Engineer: The target is an Hpt domain-containing protein from Phenylobacterium: MDDALVEVRRQFRQRCSGDLRALRSAMREPRGIAATSFQTMVHRISGIAGTLGFPELGAAAVEVDRDFSRDAEISLAGLQRLEIALAEVAEPPGDLSAR

The starting binder is an antibody Fv: VH: QVQLPESGPRLVKPSETLSLTCSVSGEINSSASDYWTWIRQHPGKGLEWIGNIRVNGNTNYSPSLKTRLTISIDTSKNQFYLRLNSATAADTAVYYCARLTFIYSRYRGENRLYIVWGQGTTVTVSS VL: DIVMTQSPLSLPVTPGEPASISCRSSQSLLDDDGNNALDWYLQKPGQSPQLLIYLASNRDSGVPDRFSGSGSGTYFTLKISRVEAEDVGVYYCMQTLQFPFTFGQGTKVEIK

Modelled complex:
């Protein structure tokens, strides 16, 4: 059980590295934040991040996901909060594992 | 209803800086879907997108104008600005400010552009 | 930059007859959701441009049904089934897939 949870959390953190790149790309492109793929990404994070022990990421994703659910305007502050939270969860490229 | 009057000098001498202000009648909010935009139309030519700015300061510029172009925003004044350095006769045009908003519907998978245009102001670059 | 090419550039018409304007892009305008990021505008004399068709084929609210848009990818058509005098002006296609946004050269529609 502990080994399975550790592995699931590790895989989630690795996925967040890709999610962070996707968020940054979506924020630069004119149609990016409205794309179905981006909305699906946010919805997935909102549903699982808190359960896996990442409550700030979960809260940030829930806020953005709620705006999509209401067809509401998405705030830049909400996207920046999500970006910061993703960056804190994503595995850093400079892992201190020996060479 | 949002209105976008343009203001600034209507006559600019060659080599000088063309400067325009767009005053937004409504609040400039922090929407990720809003692009505060300059578009121009040269006499006898079509429409040309110049560039935009978002409330976080991020800009997108037409590559043909990028080296001479600065777009900035002051949300406390509900204004955004166009500066185009080293003006030439080719910069003579009607200049529009515009609010470009991407409107989406989750249920329809639709992501359309909505534009609120200013009235346009003619800027002439001449001796 | 996505280059937009309109044809014809000048279109004299007789009221009551059909008109057709084409727009070609240098690359596909399909977005990740399968929408064609192509809009059509009409600029009447002395006015700002007004939207006619969004996402290649959808009429904007209040646009008469004599206007229709079609096409996908790199080739798009605006049709007016029966031209009326109020339809004179310059028609533009505009791509909104990526920055910089770009317009076709415009098609001037006028009564002959």
């Amino acid at each position: 059980m502990d080994d399975a949870l550790v592995e699931v959390r590790r895989q989630f953190r690795q996925r967040c590295s890709g999610d962070l790149r996707a968020l940054r790309s979506a924020m630069r492109e004119p149609r990016g934040i409205a794309a179905t793929s981006f909305q699906t990404m946010v919805h997935r994070i909102s549903g699982i991040a808190g359960t896996l022990g990442f409550p700030e990421l979960g809260a940030a994703a829930v806020e953005v996901d709620r705006d999509f659910s209401r067809d509401a305007e998405i705030s830049l502050a909400g996207l920046q909060r999500l970006e910061i939270a993703l960056a804190e969860v994503a595995e850093p490229p400079g892992d201190l594992s020996a060479r | 209803q949002v209105q976008l009057p343009e203001s600034g000098p209507r006559l600019v001498k060659p080599s000088e800086t063309l400067s325009l202000t767009c005053s937004v009648s409504g609040e400039i909010n922090s929407s990720a879907s809003d692009y505060w935009t300059w578009i121009r139309q040269h006499p006898g030519k079509g429409l040309e997108w110049i560039g935009n700015i978002r409330v976080n300061g991020n800009t997108n510029y037409s590559p043909s104008l990028k080296t001479r172009l600065t777009i900035s925003i002051d949300t406390s004044k509900n204004q955004f600005y166009l500066r185009l350095n080293s003006a030439t006769a080719a910069d003579t045009a009607v200049y529009y400010c515009a609010r470009l908003t991407f409107i989406y519907s989750r249920y329809r998978g639709e992501n359309r552009l909505y534009i609120v245009w200013g009235q346009g102001t003619t800027v002439t670059v001449s001796s | 930059d996505i280059v937009m090419t309109q044809s014809p550039l000048s279109l004299p018409v007789t009221p009551g007859e059909p008109a057709s304007i084409s727009c070609r892009s240098s690359q596909s305008l399909l977005d990740d959701d399968g929408n064609n990021a192509l809009d059509w505008y009409l600029q009447k004399p002395g006015q700002s441009p007004q939207l006619l068709i969004y996402l290649a084929s959808n009429r904007d609210s209040g646009v008469p049904d004599r206007f229709s848009g079609s096409g996908s990818g790199t080739y798009f058509t605006l049709k007016i089934s029966r031209v009326e005098a109020e339809d004179v002006g310059v028609y533009y296609c505009m791509q909104t897939l990526q920055f910089p946004f770009t317009f076709g050269q415009g098609t001037k529609v006028e009564i002959k």

Where is the site?

Analyst: It spans target helices and loops, mainly around Met27 to Thr36 and Ser69 to Leu76. Every structure and binding verdict here comes from prediction, not measurement. Numbering is sequential along each chain, and residues without a heavy-chain or light-chain label are the target's.

Engineer: The first trial is heavy-chain S30Y+A32W+R112E with light-chain D33Y. Heavy-chain Ser30 and Ala32 hydrogen-bond backbone to backbone with Leu76 and Ile74, heavy-chain Arg112 grazes Arg31, and light-chain Asp33 bonds to Thr36. Is this an improvement or a regression?

Analyst: A large predicted regression. No reliable pose emerges, so contacts cannot explain it. The start remains the running best.

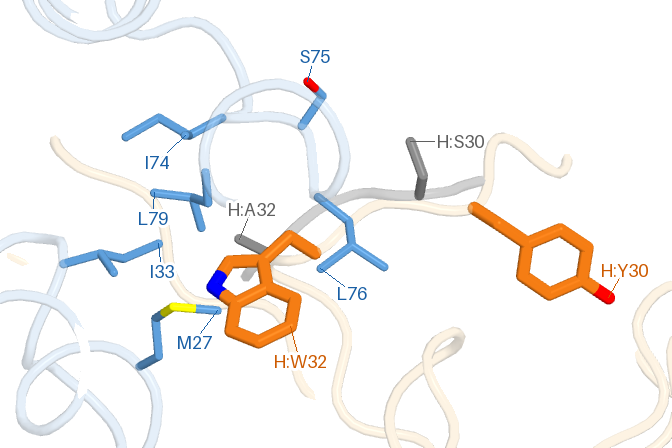
Heavy-chain A32W+S30Y near target Ile74, Leu76 and Leu79, with old side chains gray, new ones orange and target residues blue. In every panel, a dashed line is a polar contact in that particular model; some don't hold up in repeat predictions, and the text doesn't count them.

Engineer: Heavy-chain S30R+R54P replaces that serine and an arginine that bonds to the Met27 backbone and rests against Leu76. Is it a stronger or weaker candidate?

Analyst: Weaker, by prediction. Heavy-chain Arg30 keeps the backbone bond, but the proline makes no lasting contact. Losing the Met27 bond may matter, though neither change is isolated.

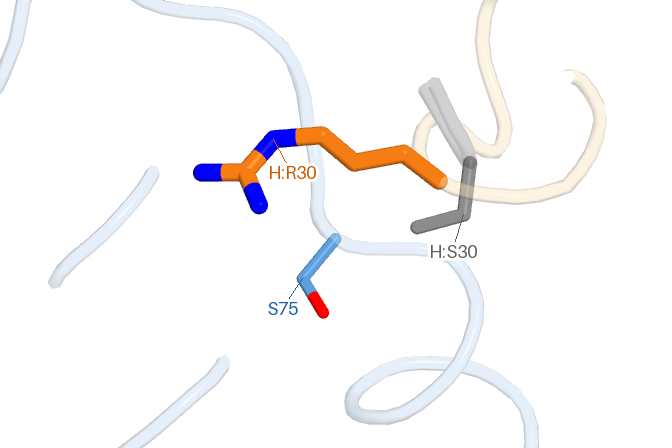
Heavy-chain S30R beside target Ser75.

Engineer: Heavy-chain S105A replaces a CDR-H3 serine that just brushes Asp71. Does binding go down?

Analyst: No, predicted binding stays level. Alanine has no stable contact, suggesting the hydroxyl contributes little here.

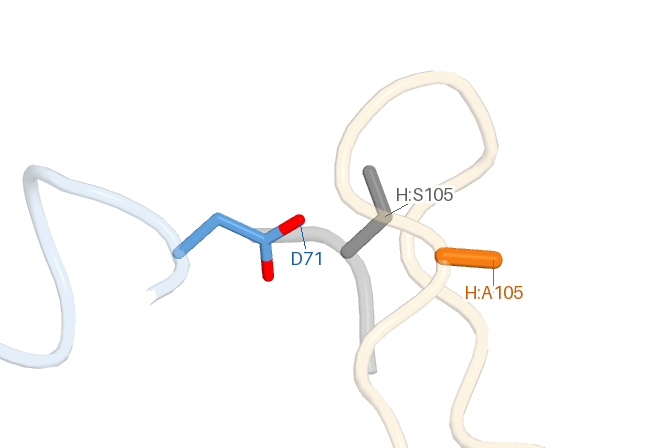
Heavy-chain S105A with target Asp71.

Engineer: Is heavy-chain S30Y alone, where serine pairs with the Leu76 backbone, an improvement or a regression?

Analyst: A predicted regression. Tyrosine loses that bond, and heavy-chain Ala32 loses its hold on Ile74. The bulky ring probably disturbs the backbone pairing of CDR-H1.

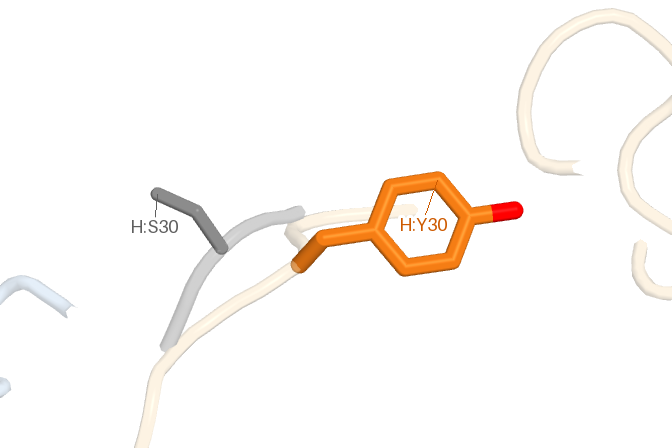
Heavy-chain S30Y, with the old binder overlaid on the new pose and no target residue near enough to draw.

Engineer: Heavy-chain R106K comes with light-chain F101W. The arginine bonds to Ser69 and, through its backbone, Asp71; the phenylalanine lies against Pro30. Stronger or weaker?

Analyst: Weaker, the prediction suggests. Lysine keeps the Asp71 bond but loses Ser69, while tryptophan still meets Pro30. Either the missing guanidinium group or the larger ring could be responsible.

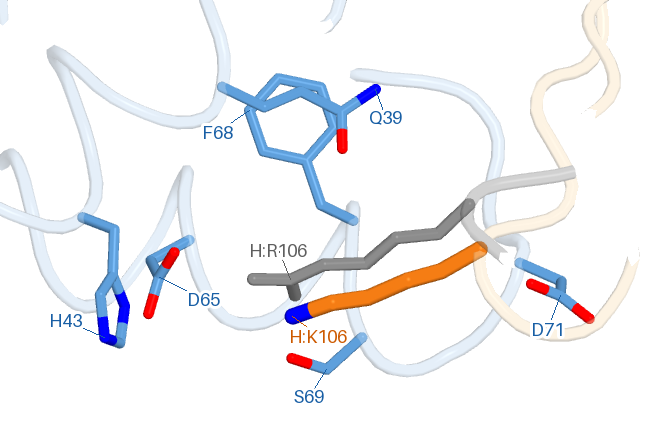
Heavy-chain R106K among target Asp65, Phe68, Ser69 and Asp71.

Engineer: Light-chain F101L removes that CDR-L3 ring from Pro30. Does binding drop?

Analyst: Yes, predicted binding drops sharply. Leucine hardly reaches Pro30, and heavy-chain Ser30 loses its Leu76 bond, although bonds to Glu73 and Phe68 appear elsewhere. A flat aromatic face probably cradles the proline better than a branched chain.

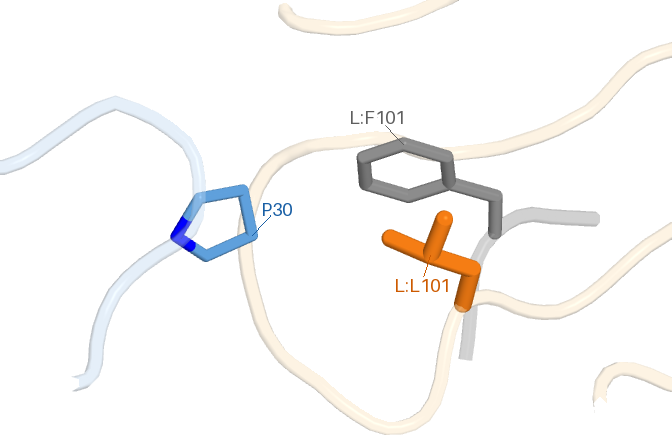
Light-chain F101L beside target Pro30.

Engineer: Next is heavy-chain R106W with light-chain D33V+T96Q+F99W. In order, the old residues contact Ser69 and Asp71, Ala35 and Thr36, Arg31, and Pro30. Improvement or regression?

Analyst: A large computed regression. Heavy-chain Trp106 trades Ser69 for Gln39 and Phe68, valine loses the Thr36 bonds, and glutamine bonds to Arg31 only by its side chain. Light-chain Trp99 adds a bond to the Arg28 backbone. The lost polar contacts plausibly outweigh the gains.

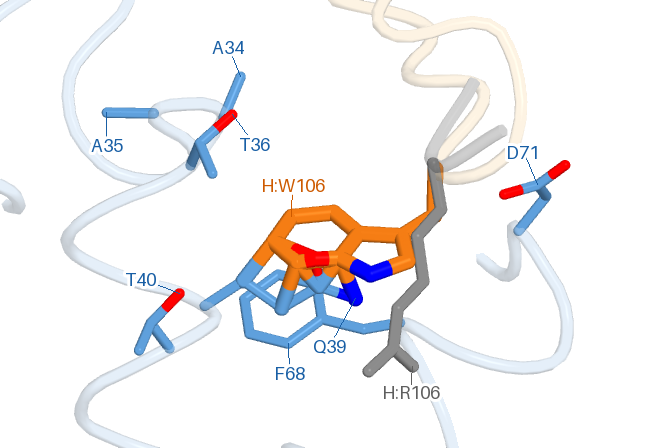
Heavy-chain R106W near target Gln39, Phe68 and Asp71.

Engineer: Light-chain A37R replaces a CDR-L1 alanine tucked against Arg31. A stronger or weaker candidate?

Analyst: Far weaker in prediction, with no dependable pose. A long, positive side chain would likely crowd and repel Arg31.

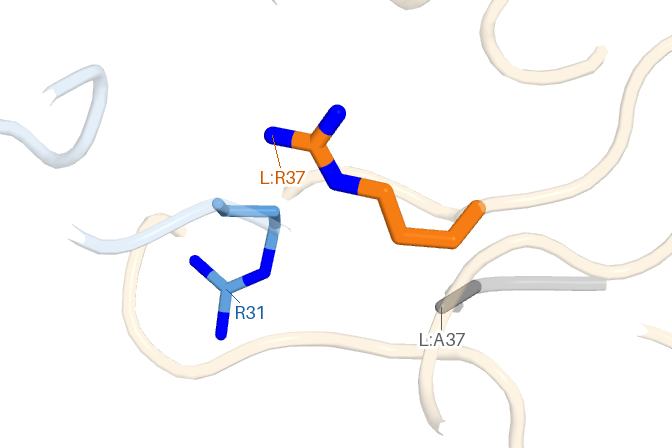
Light-chain A37R with target Arg31.

Engineer: Does binding fall with heavy-chain S105T, at the serine skimming Asp71?

Analyst: No, it is predicted to hold level. Threonine also just skims Asp71, so small side chains seem interchangeable here. The start is still the running best.

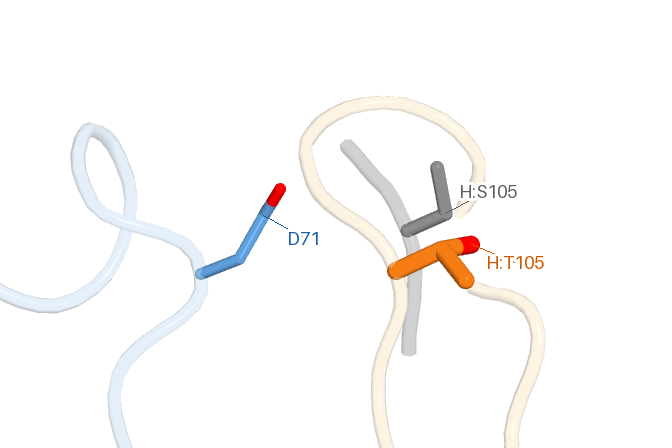
Heavy-chain S105T with target Asp71.

Engineer: Heavy-chain S33N comes with light-chain F99W. The serine grazes Ile33 and Ile74, and the phenylalanine sits against Pro30. Improvement or regression?

Analyst: A predicted improvement, and both changes enter the running best. Tryptophan keeps Pro30 and bonds to the Arg28 backbone, presumably through the ring NH that phenylalanine lacks. Asparagine makes only glancing contacts. The new bond may help, but neither change is tested alone.

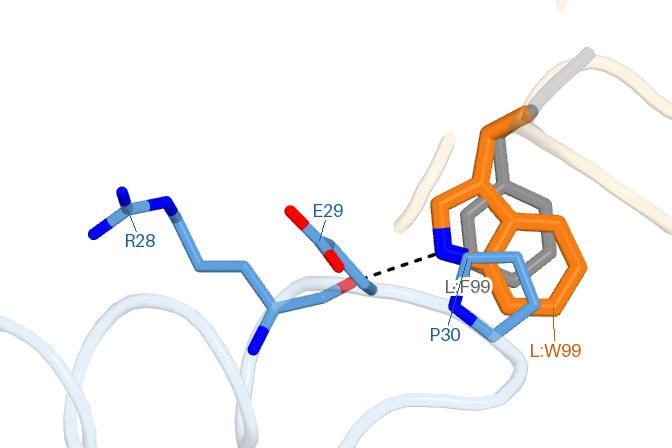
Light-chain F99W beside target Arg28, Glu29 and Pro30.

Engineer: Heavy-chain S30D revisits the serine paired with the Leu76 backbone. Stronger or weaker?

Analyst: Stronger, by prediction, and it is carried forward. Aspartate keeps the pairing, leans on Leu76, and bonds to Ser75 and the Ala77 backbone. Heavy-chain Asn33 also gains a bond to the Ile74 backbone. A short carboxylate seems well placed to accept hydrogen bonds where this target helix begins.

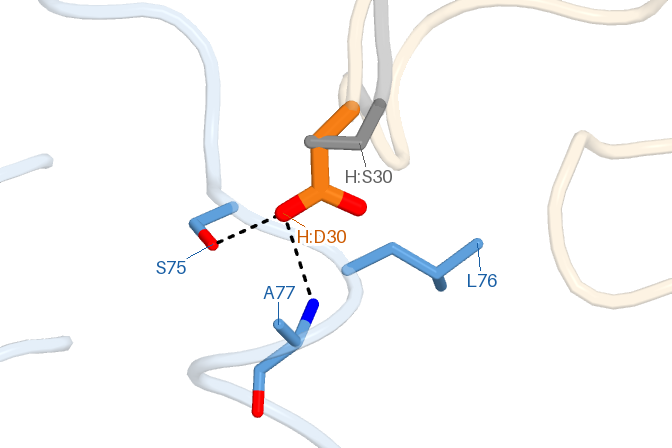
Heavy-chain S30D with target Ser75, Leu76 and Ala77.

Engineer: Heavy-chain N56L with light-chain D31E alters a Leu76 contact and a salt bridge to Arg31, respectively. Does binding go down?

Analyst: Yes, computed binding goes down. Leucine touches Leu76 and Gln80, and glutamate keeps the bridge, so local contacts don't explain it. The cost may lie elsewhere: heavy-chain Arg99 and Arg108 lose salt bridges to Glu73 and Asp71, and heavy-chain Asn33 loses its Ile74 bond.

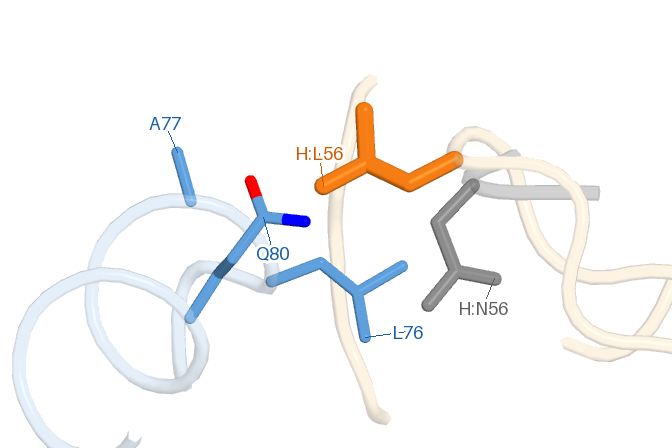
Heavy-chain N56L near target Leu76, Ala77 and Gln80.

Engineer: Heavy-chain I103L changes a CDR-H3 residue with no lasting target contact. Improvement or regression?

Analyst: Neither; it is predicted to perform on par and is not kept. Leucine makes no stable contact either, and gains and losses elsewhere in the loop may cancel.

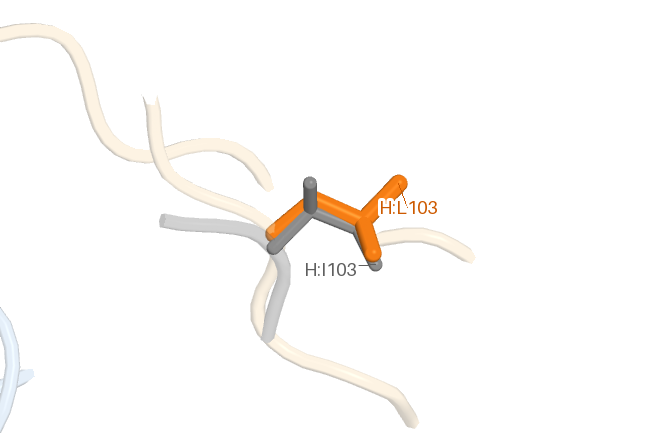
Heavy-chain I103L, with no target residue close enough to draw.

Engineer: In the running best, heavy-chain Asn56 rests on Leu76 and heavy-chain Arg106 on Gln39. Would N56E+R106F be stronger or weaker?

Analyst: Weaker, it seems from the prediction. Both contacts persist, but Glu73 loses its contact with heavy-chain Asn33 and its salt bridge to heavy-chain Arg99. The harm may be indirect.

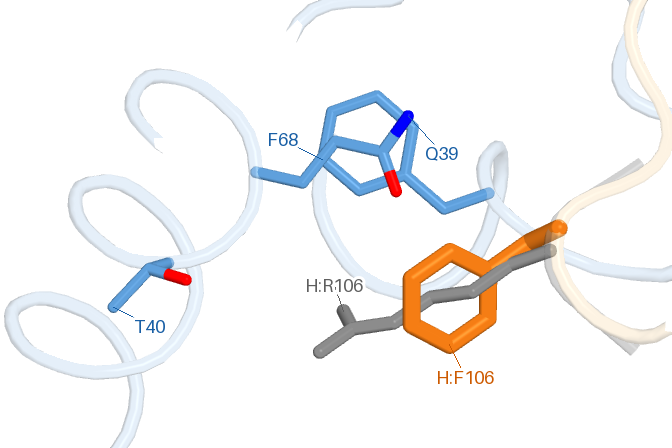
Heavy-chain R106F near target Gln39, Thr40 and Phe68.

Engineer: Consider heavy-chain N33P+F102W+Y104K with light-chain D33Y. The asparagine contacts Glu73 and Ile74, the phenylalanine Pro30 and Arg31, the tyrosine Ile33 and Ala34, and the aspartate Ala35 and Thr36. Does binding drop?

Analyst: Yes, steeply in the prediction, and the pose shifts. Proline loses the Ile74 bond, tryptophan moves to Ala34 and Ile74, lysine merely grazes Asp71, and light-chain Tyr33 lacks the Thr36 bonds. Several anchors fail together, so no single change takes the blame.

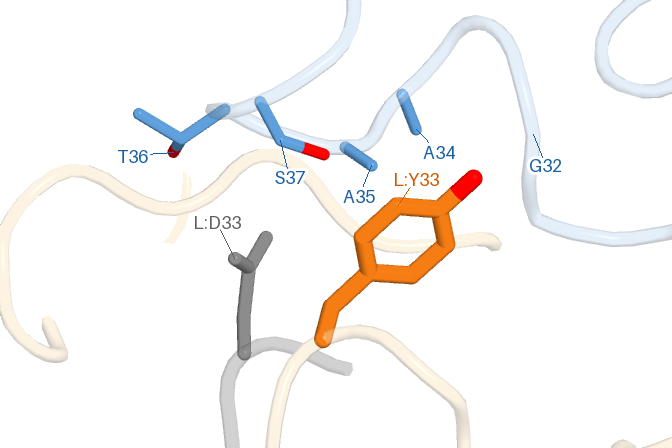
Light-chain D33Y near target Ala35, Thr36 and Ser37.

Engineer: Heavy-chain N29S replaces an asparagine in faint contact with Glu73. Improvement or regression?

Analyst: Neither; predicted binding is on par, and the running best stays. Serine bonds to Glu73, while heavy-chain Tyr104 leaves Ile33. A new hydrogen bond need not bring a net gain.

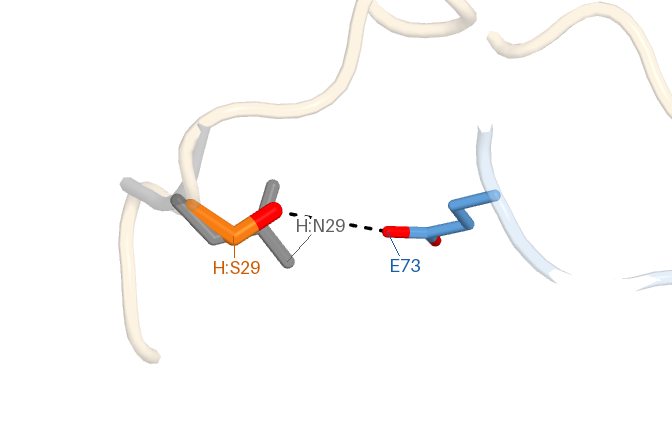
Heavy-chain N29S beside target Glu73.

Engineer: Now take heavy-chain A32M+I103L+I115Q with light-chain L97Q. The alanine pairs with the Ile74 backbone and touches Leu76, neither isoleucine holds the target, and the leucine brushes Pro30 and Arg31. Stronger or weaker?

Analyst: Stronger, by prediction, and all four join the running best. Methionine keeps the backbone bond and lies against Leu76 and Leu79. Heavy-chain Leu103 meets Glu73, and the glutamines add no contacts. Better coverage of the hydrophobic patch may outweigh losses such as the heavy-chain Asp30 bond to Ser75, but methionine's share is not isolated.

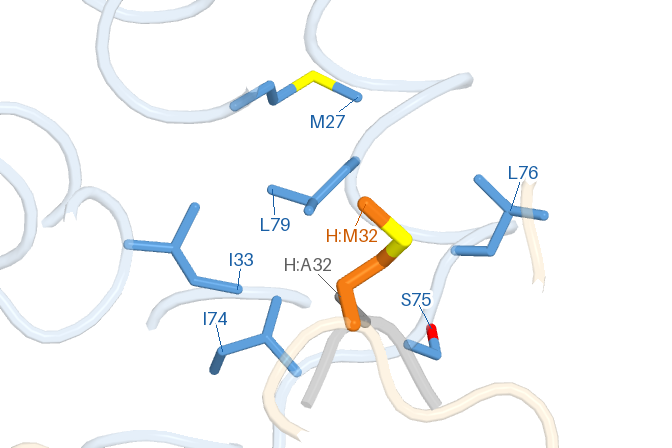
Heavy-chain A32M among target Ile74, Leu76 and Leu79.

Engineer: What about heavy-chain D30Y+N56L+S105T+R106Y? The aspartate contacts Ser75 and Leu76, the asparagine Leu76, and the serine Asp71. The arginine now forms a salt bridge with Asp65 and bonds to Gln39, Ser69 and Asp71. Does binding go down?

Analyst: Yes, predicted binding falls a long way. Heavy-chain Tyr30 loses the Leu76 backbone bond, and heavy-chain Tyr106 rests on Phe68 and Ser69 with only the Asp71 bond left. Leucine touches Leu76 and Gln80, and threonine touches Asp71 without bonding. Packing probably cannot replace those polar contacts.

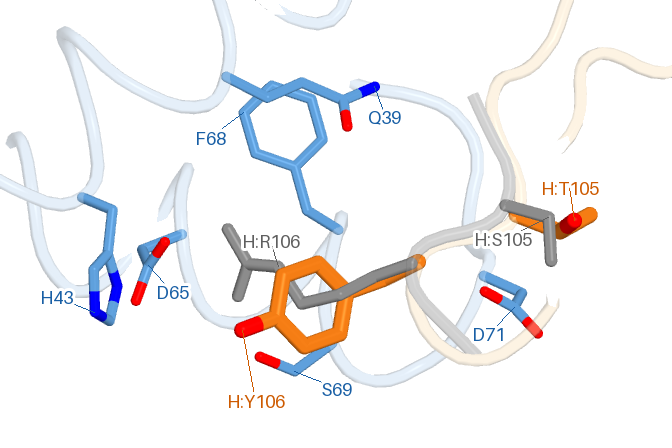
Heavy-chain R106Y+S105T near target Gln39, Asp65, Ser69 and Asp71.

Engineer: Which design is best overall?

Analyst: The one with heavy-chain S30D+A32M+S33N+I103L+I115Q and light-chain L97Q+F99W, predicted to bind far better than the start, with a confidently modelled interface: VH: QVQLPESGPRLVKPSETLSLTCSVSGEINDSMNDYWTWIRQHPGKGLEWIGNIRVNGNTNYSPSLKTRLTISIDTSKNQFYLRLNSATAADTAVYYCARLTFLYSRYRGENRLYQVWGQGTTVTVSS VL: DIVMTQSPLSLPVTPGEPASISCRSSQSLLDDDGNNALDWYLQKPGQSPQLLIYLASNRDSGVPDRFSGSGSGTYFTLKISRVEAEDVGVYYCMQTQQWPFTFGQGTKVEIK

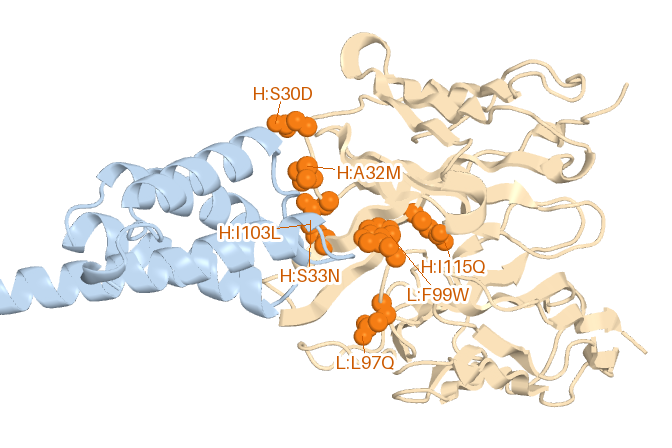
The final complex, with the target pale blue, the binder pale orange and side chains that differ from the start as orange spheres.

Engineer: What does this target want from a binder?

Analyst: The predictions favor a CDR-H1 backbone paired with Ile74 and Leu76. Aspartate at heavy-chain 30 is the only change that helps on its own. Heavy-chain Met32, covering Leu76 and Leu79, and heavy-chain Asn33, bonding to Ile74, each arrive within a favorable combination.

Around Pro30, they favor aromatic rings, as in light-chain Trp99 and Phe101. Arg31 is held by the charge of light-chain Asp31 and hydrogen bonds from light-chain Thr96, while light-chain Asp33 secures Thr36. In CDR-H3, heavy-chain Phe102 and Tyr104 supply aromatic packing, and heavy-chain Arg106 ties together Gln39, Asp65 and Ser69.

They disfavor tyrosine at heavy-chain 30, leucine at light-chain 101 and arginine at light-chain 37. Every trial replacing heavy-chain Arg106 or light-chain Asp33 also fares worse, though always alongside other changes, so the safer course is to keep their polar contacts.